# Tuning a nanobody against the toxin RelE

The target is the addiction module toxin RelE from Actinomycetes, possibly one domain of it: MHIALRSVSLYAIEIEPEIQLWLESLSERDYVKVEALADLLAEQAETLGEPYSKHLGGKLRELRLSLPHRQVRITYWLAPGRRAVLLTVFPKTRRKETGQIERAHRAQAECESRHTAASNTYDRIWKD

The starting binder is a 112-residue nanobody: EVQLVESGGGLVQAGGSLRLSCVASGIGANTNRMAWYRQPPGNERDWVATIRGSRLEYADSVKGRFTVSRDNAKNTLYLQMNSLEPEDTATYYCWDPPNLIWGQGTLVTVSS

Folding the sequences together gives this model.
């Protein structure tokens, strides 16, 4: 008798409205880059690390992305039920982004207090 | 280089109206894809409304009371807020998602 090992279920990637609006603003080329990073997060979750992800304290983490002409940070947390929730997005333009990190911490706390899934999973089909 | 400046906030009694403005300036500024957010005291920023070309979307909490419009000649986005309630008290921000730029915010206080 053989017990088949299978991969752990992927994390669901959920997005807050800020992320949805940003994703909808991207070119197809840039969207594909974000999608690839989100797919990696869904597969690796807690084990995803540098250069793709970094802890920001507490439950908060950030994805790191290079797009043409800008460095972008997407903050997220790993929520119960195998969910990765993308919270805020900002350009990395300063050595320290204290205000953006504080905003992201507040977004994480509010997301957690709702006890429900974030509103959307995004897949941009209307733009070619 | 892109800058957003909100204005038009103030104190208003419940049931009243206000119109907020967001002027976009600088190279690459436009009002084609923009959003309104608000941050109630002590809370995180909540989405209010989006304009994307000709498409308008509103949060359920403001649908029917708030209207987004724009004046492309002035690169200005507007938020007309009617039937204001104390729960609408917040700092209102406009956001330019393509450029990842927020305005400084304008405070709206609705008294009962």
């Amino acid at each position: 008798m053989h017990i088949a090992l299978r991969s752990v279920s992927l994390y669901a990637i959920e997005i807050e409205p800020e992320i949805q609006l940003w994703l909808e603003s991207l070119s197809e080329r840039d969207y594909v880059k974000v999608e690839a990073l989100a797919d990696l997060l869904a597969e690796q979750a807690e084990t995803l690390g540098e250069p793709y992800s970094k802890h920001l304290g507490g439950k908060l983490r950030e994805l790191r992305l290079s797009l043409p002409h800008r460095q972008v940070r997407i903050t997220y947390w790993l929520a119960p039920g195998r969910r990765a929730v993308l919270l805020t997005v900002f350009p990395k333009t300063r050595r320290k982004e204290t205000g953006q990190i504080e905003r992201a911490h507040r977004a994480q706390a509010e997301c957690e207090s709702r006890h429900t899934a974030a509103s959307n999973t995004y897949d941009r089909i209307w733009k070619d | 280089e892109v800058q957003l400046v909100e204005s038009g906030g103030g104190l208003v009694q419940a049931g009243g109206s206000l119109r907020l403005s967001c002027v976009a300036s600088g190279i690459g500024a436009n009002t084609n894809r923009m959003a309104w957010y608000r941050q109630p005291p002590g809370n995180e920023r909540d989405w209010v409304a989006t304009i994307r070309g000709s498409r308008l979307e509103y949060a359920d909490s403001v649908k029917g009371r708030f209207t987004v419009s724009r004046d492309n000649a002035k690169n200005t986005l507007y938020l007309q807020m009617n039937s204001l309630e104390p729960e609408d008290t917040a700092t209102y921000y406009c956001w330019d998602p393509p450029n990842l730029i927020w305005g400084q915010g304008t405070l709206v206080t609705v008294s009962s």

The site spans helical target residues P17, E18, L21, W22, E24, S25, R103, R106, A107 and E110, and strand residues R70, V72, V89, F90 and P91. Numbering is sequential along each chain, with no antibody scheme. All structures and binding effects here are computed estimates, not measurements.

Each candidate carries replacements in the binder and is compared with the reference, the best design so far.

## T50K+P98Y

Scoring T50K+P98Y suggests much poorer binding. In the reference, T50 in CDR2 rests on target L21, while P98 in CDR3 touches target S25 and makes a backbone hydrogen bond to target R70. The candidate has no reliable pose. Either larger side chain might crowd the interface.

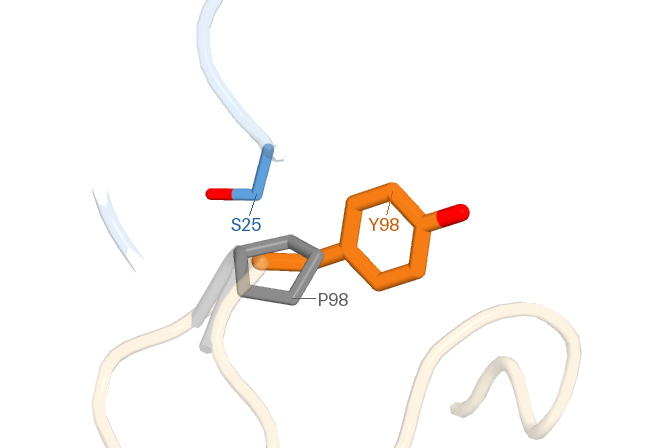
P98Y near target S25, overlaid on the starting pose, with the old side chain gray, the new one orange and the target blue. In every panel, a dashed line is a polar contact in that particular model; the discussion ignores those that don't recur across predictions.

## T50N+R52K

When introduced into this binder, T50N+R52K improves predicted binding. N50 still touches target L21, and K52, also in CDR2, keeps arginine's salt bridge to target E24. Binder R33 loses its hydrogen bond to that glutamate's backbone. These contacts do not explain the gain. The candidate becomes the reference.

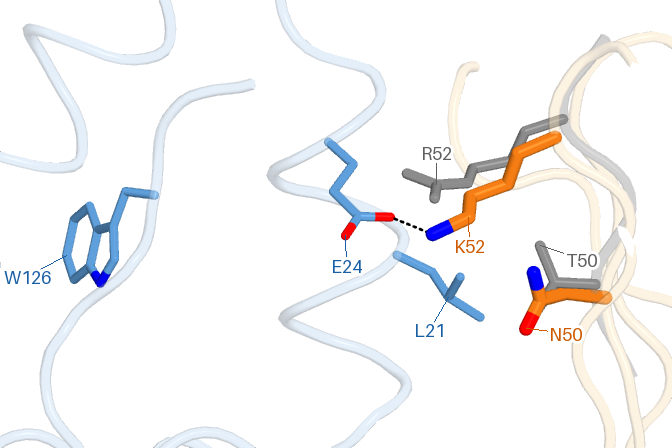
T50N+R52K with target L21, E24 and W126.

## N99R

Put simply, N99R is expected to leave the binder sticking about as before. Both side chains at this CDR3 position only graze target R70, which may be why the added charge matters little. The reference keeps N99.

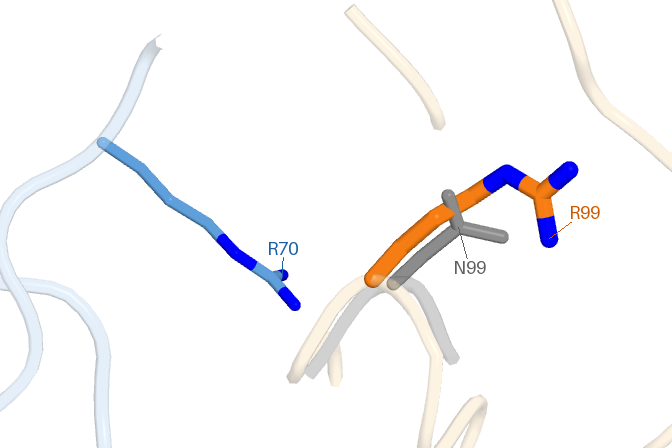
N99R beside target R70.

## R33F

Predicted binding strength for R33F is higher than for the reference. In CDR1, arginine touches only target S25, whereas phenylalanine covers L21, E24 and S25. A flat, nonpolar ring plausibly suits this helix face. Meanwhile, binder K52 trades its salt bridge with target E24 for a hydrogen bond to that residue's backbone. R33F is carried forward.

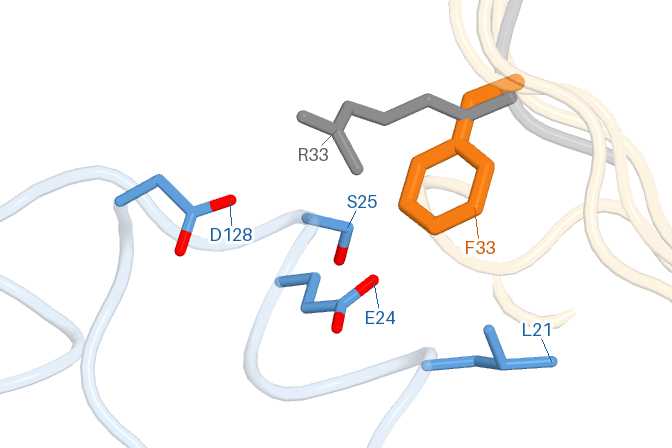
R33F with target L21, E24, S25 and D128.

## L100E

Scoring L100E suggests far poorer binding. L100 in CDR3 sits against target W22, V89 and P91, and with glutamate the model cannot place the binder confidently. Burying a charge on this hydrophobic patch is probably costly. Leucine stays.

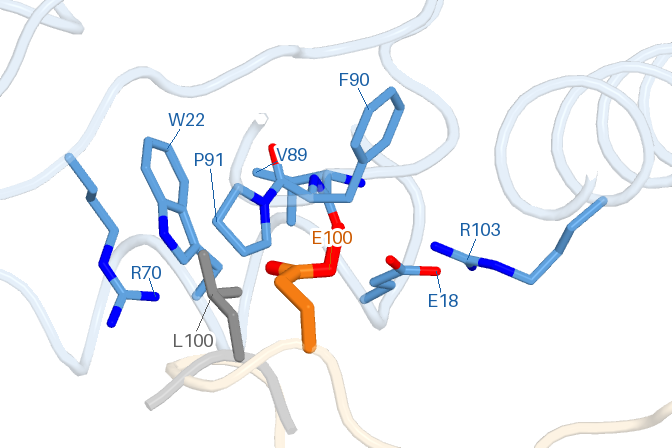
L100E among target E18, W22, R70, V89, F90, P91 and R103.

## F33L+L100Y

In the model, introducing F33L+L100Y severely impairs binding. It removes both the ring over the target helix and the leucine on the hydrophobic patch, and no dependable pose emerges. This candidate alone cannot separate the two effects, and neither replacement is kept.

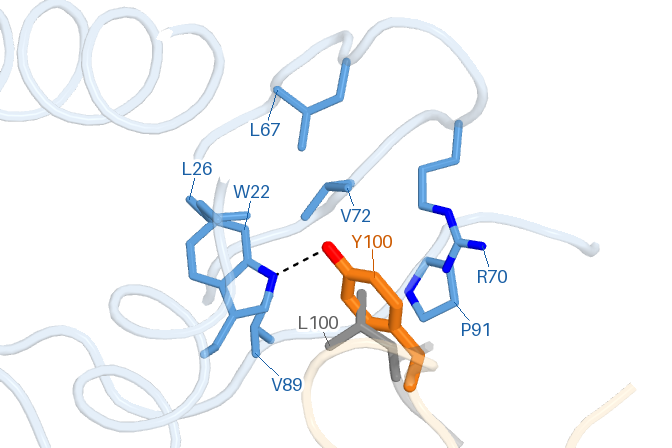
L100Y near target W22, L26, L67, R70, V72, V89 and P91.

## F33I+K52R

F33I+K52R is predicted to make the binder stick much less tightly. Of phenylalanine's partners on the target, isoleucine reaches only S25. R52 touches target L21 and E24 and restores the salt bridge, but framework residue Y37 loses contact with that leucine. Reduced helix coverage may be responsible, although either replacement could contribute. The reference stands.

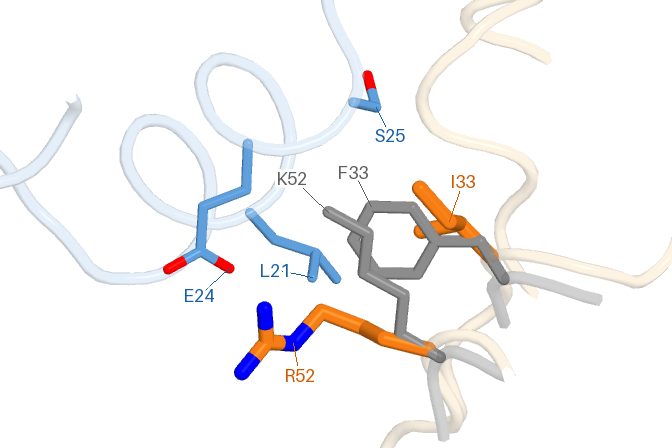
F33I+K52R against target L21, E24 and S25.

## L100Y

Predicted binding for L100Y alone is far weaker than for the reference. Leucine's contacts with target W22, V89 and P91 again give way to an uncertain pose. Tyrosine may be too bulky or too polar here. It could account for the result of F33L+L100Y, leaving the effect of F33L unknown. L100 remains.

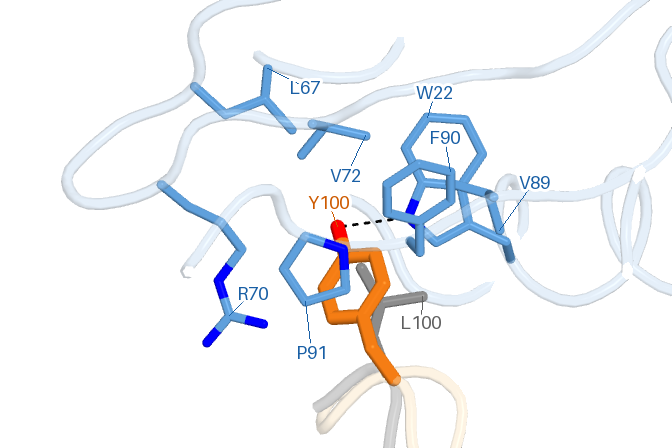
L100Y with target W22, L67, R70, V72, V89, F90 and P91.

## W95I

Scoring W95I suggests much poorer binding. W95 in CDR3 spans target E18, L21, W22 and V89, bridging helix and strand. The isoleucine candidate finds no convincing pose, presumably because a small branched side chain cannot replace the broad indole ring. W95 is retained.

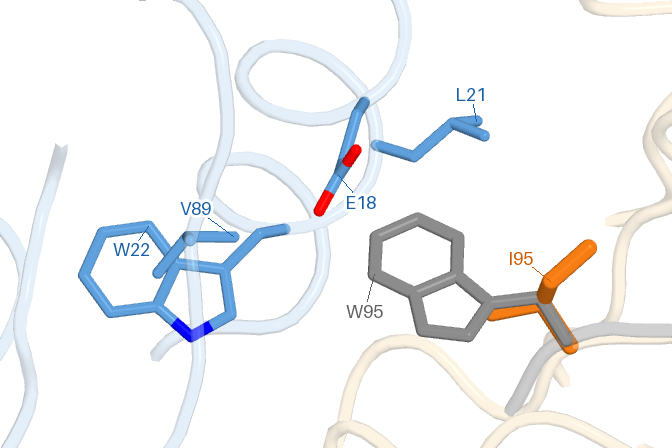
W95I facing target E18, L21, W22 and V89.

## P98V

When introduced, P98V sharply impairs predicted binding. Proline's contact with target S25 gives way to a backbone hydrogen bond with target R70. Binder P97 now touches target S25, and K52 regains its salt bridge. In the framework, however, Y37 stops packing against target E18, and E44 loses target R106 and A107. The binder may be shifting unfavorably, and the reference is unchanged.

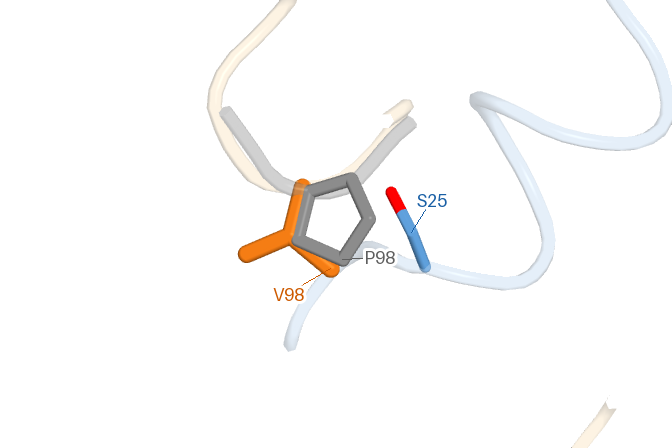
P98V beside target S25.

## P98Q

Put simply, P98Q is expected to make the binder stick more tightly. Like valine, glutamine exchanges the target S25 contact for a backbone hydrogen bond to R70, so that bond alone cannot explain the gain. Here binder P97 also forms a backbone hydrogen bond to target S25. Y37 and E44 again lose packing against target E18 and R106, respectively. A polar side chain without valine's branching near the backbone may let the loop settle better. This candidate becomes the reference.

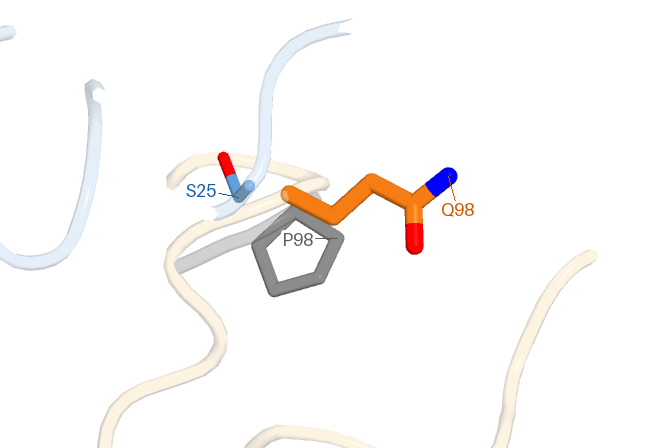
P98Q beside target S25.

## W95M+L100V

Computed binding strength for W95M+L100V is far below that of the reference. Both side chains shrink, giving up tryptophan's bridge and leucine's fit against target W22, V89, P91 and, in this reference, F90. No trustworthy pose results. The hydrophobic center is probably underfilled, though the two effects cannot be separated. The pair is dropped.

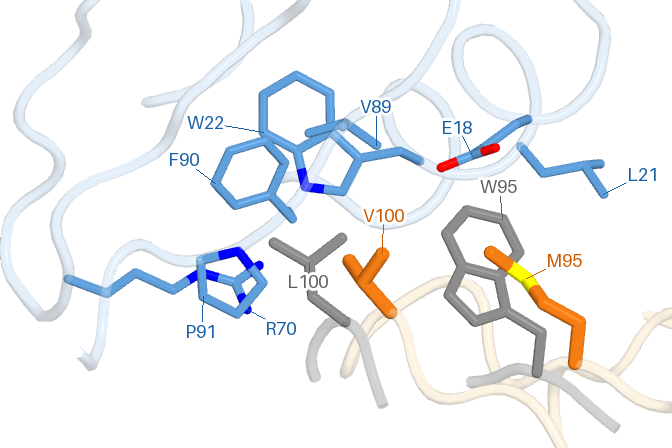
W95M+L100V with target E18, L21, W22, R70, V89, F90 and P91.

## Q98S

Scoring Q98S suggests essentially unchanged binding. Serine preserves the backbone hydrogen bond to target R70, so glutamine's length appears unnecessary. The result fits a preference for polar residues here. The reference keeps Q98.

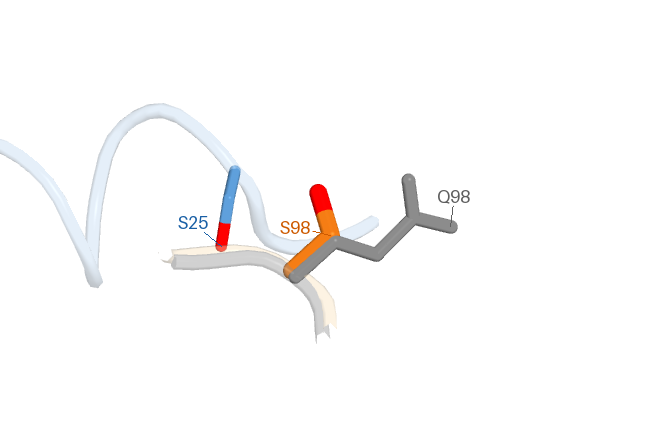
Q98S near target S25.

## W95L+P97Y

Introducing W95L+P97Y greatly impairs modelled binding. L95 makes no lasting contact with the target. Y97 keeps proline's contact with target L21 and its backbone bond to S25, and both Y97 and Q98 now pack against that serine. Binder F33, however, loses target L21 and E24. Given W95I, the missing tryptophan is a likely cause, but P97Y is not tested alone. Neither is adopted.

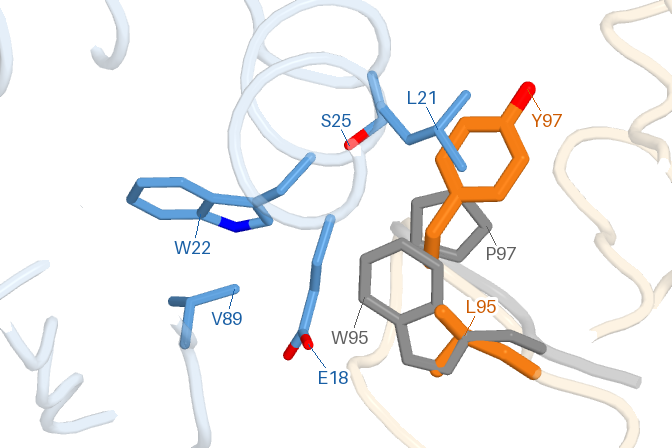
W95L+P97Y with target E18, L21, W22, S25 and V89.

## N50T

N50T is predicted to leave the binder sticking about as tightly as before. Both small polar residues touch target L21. This reversal hints that R52K supplied the earlier gain from T50N+R52K, although the surrounding binder has since changed. N50 stays.

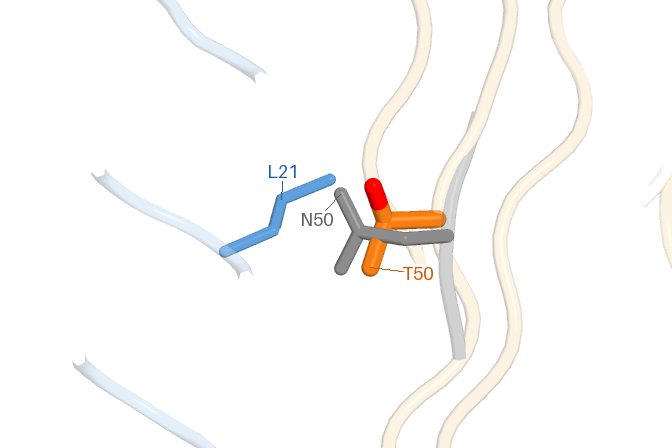
N50T against target L21.

## W95R

Predicted binding strength for W95R is much lower than for the reference. Arginine forms a salt bridge with target E18 but gives up tryptophan's packing. Binder P97 and N99 lose backbone hydrogen bonds to target S25 and R70, respectively, while E44 regains target R106. An ion pair apparently cannot make up for the lost aromatic surface. W95 remains.

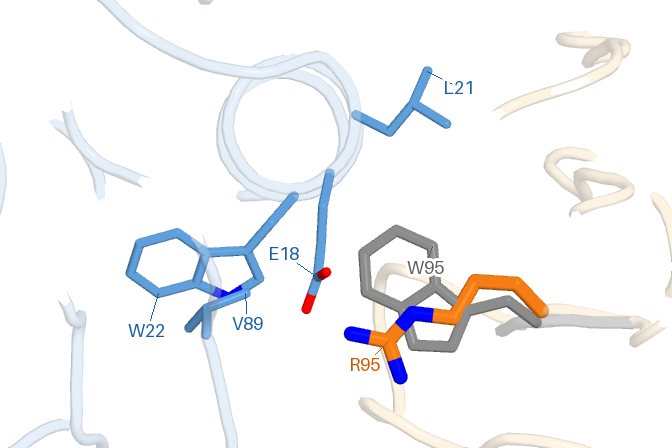
W95R with target E18, L21, W22 and V89.

## L100F

Scoring L100F suggests far poorer binding. Phenylalanine keeps all of leucine's partners and adds target R70. Elsewhere, binder K52 gains packing against target L21 and E24, and E44 exchanges target A107 for R106, but F33 and Y37 both lose target L21. The larger ring may push the binder out of register. Since phenylalanine lacks a hydroxyl, bulk could explain tyrosine's result too. Leucine is kept.

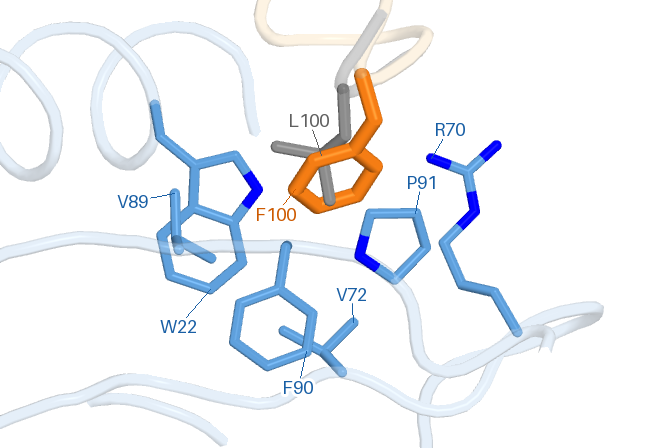
L100F with target W22, R70, V72, V89, F90 and P91.

## The resulting design

The best design carries R33F+T50N+R52K+P98Q: EVQLVESGGGLVQAGGSLRLSCVASGIGANTNFMAWYRQPPGNERDWVANIKGSRLEYADSVKGRFTVSRDNAKNTLYLQMNSLEPEDTATYYCWDPQNLIWGQGTLVTVSS

It is predicted to bind far better than the starting nanobody, with a confidently modelled interface.

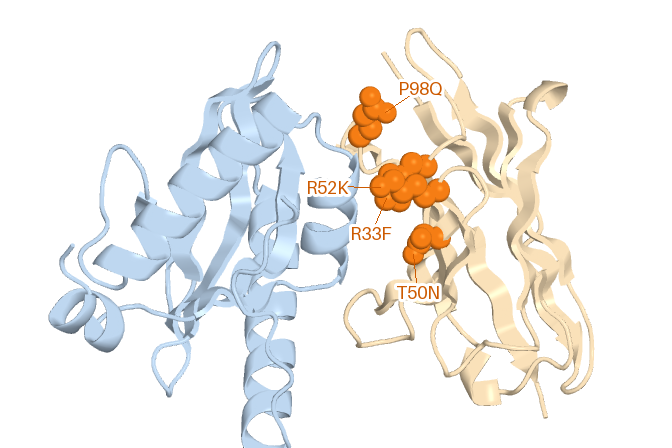
The final complex, with the target pale blue, the binder pale orange and side chains that differ from the start as orange spheres.

## What this target wants

The predictions favor a closely fitted hydrophobic center. Binder W95 bridges target E18, L21, W22 and V89, while L100 fits against W22, V89, F90 and P91. Every candidate that changes either position fares far worse. They argue against smaller or charged residues at 95, and aromatic or acidic residues at 100.

Along the target helix, the predictions favor phenylalanine at binder position 33 and probably lysine at 52, with asparagine or threonine serving equally at 50. Binder Y37 and P97 complete the cover over target L21. Position 98 does best with polar glutamine or serine and poorly with valine, while 99 tolerates arginine.

At the edge, framework E44 forms a salt bridge with target R106. Binder R45 and D46 lie near like charges, target R103 and E110, but these framework positions remain untested. Overall, the predictions favor preserving the central packing and caution against trading it for a salt bridge or a bulkier ring.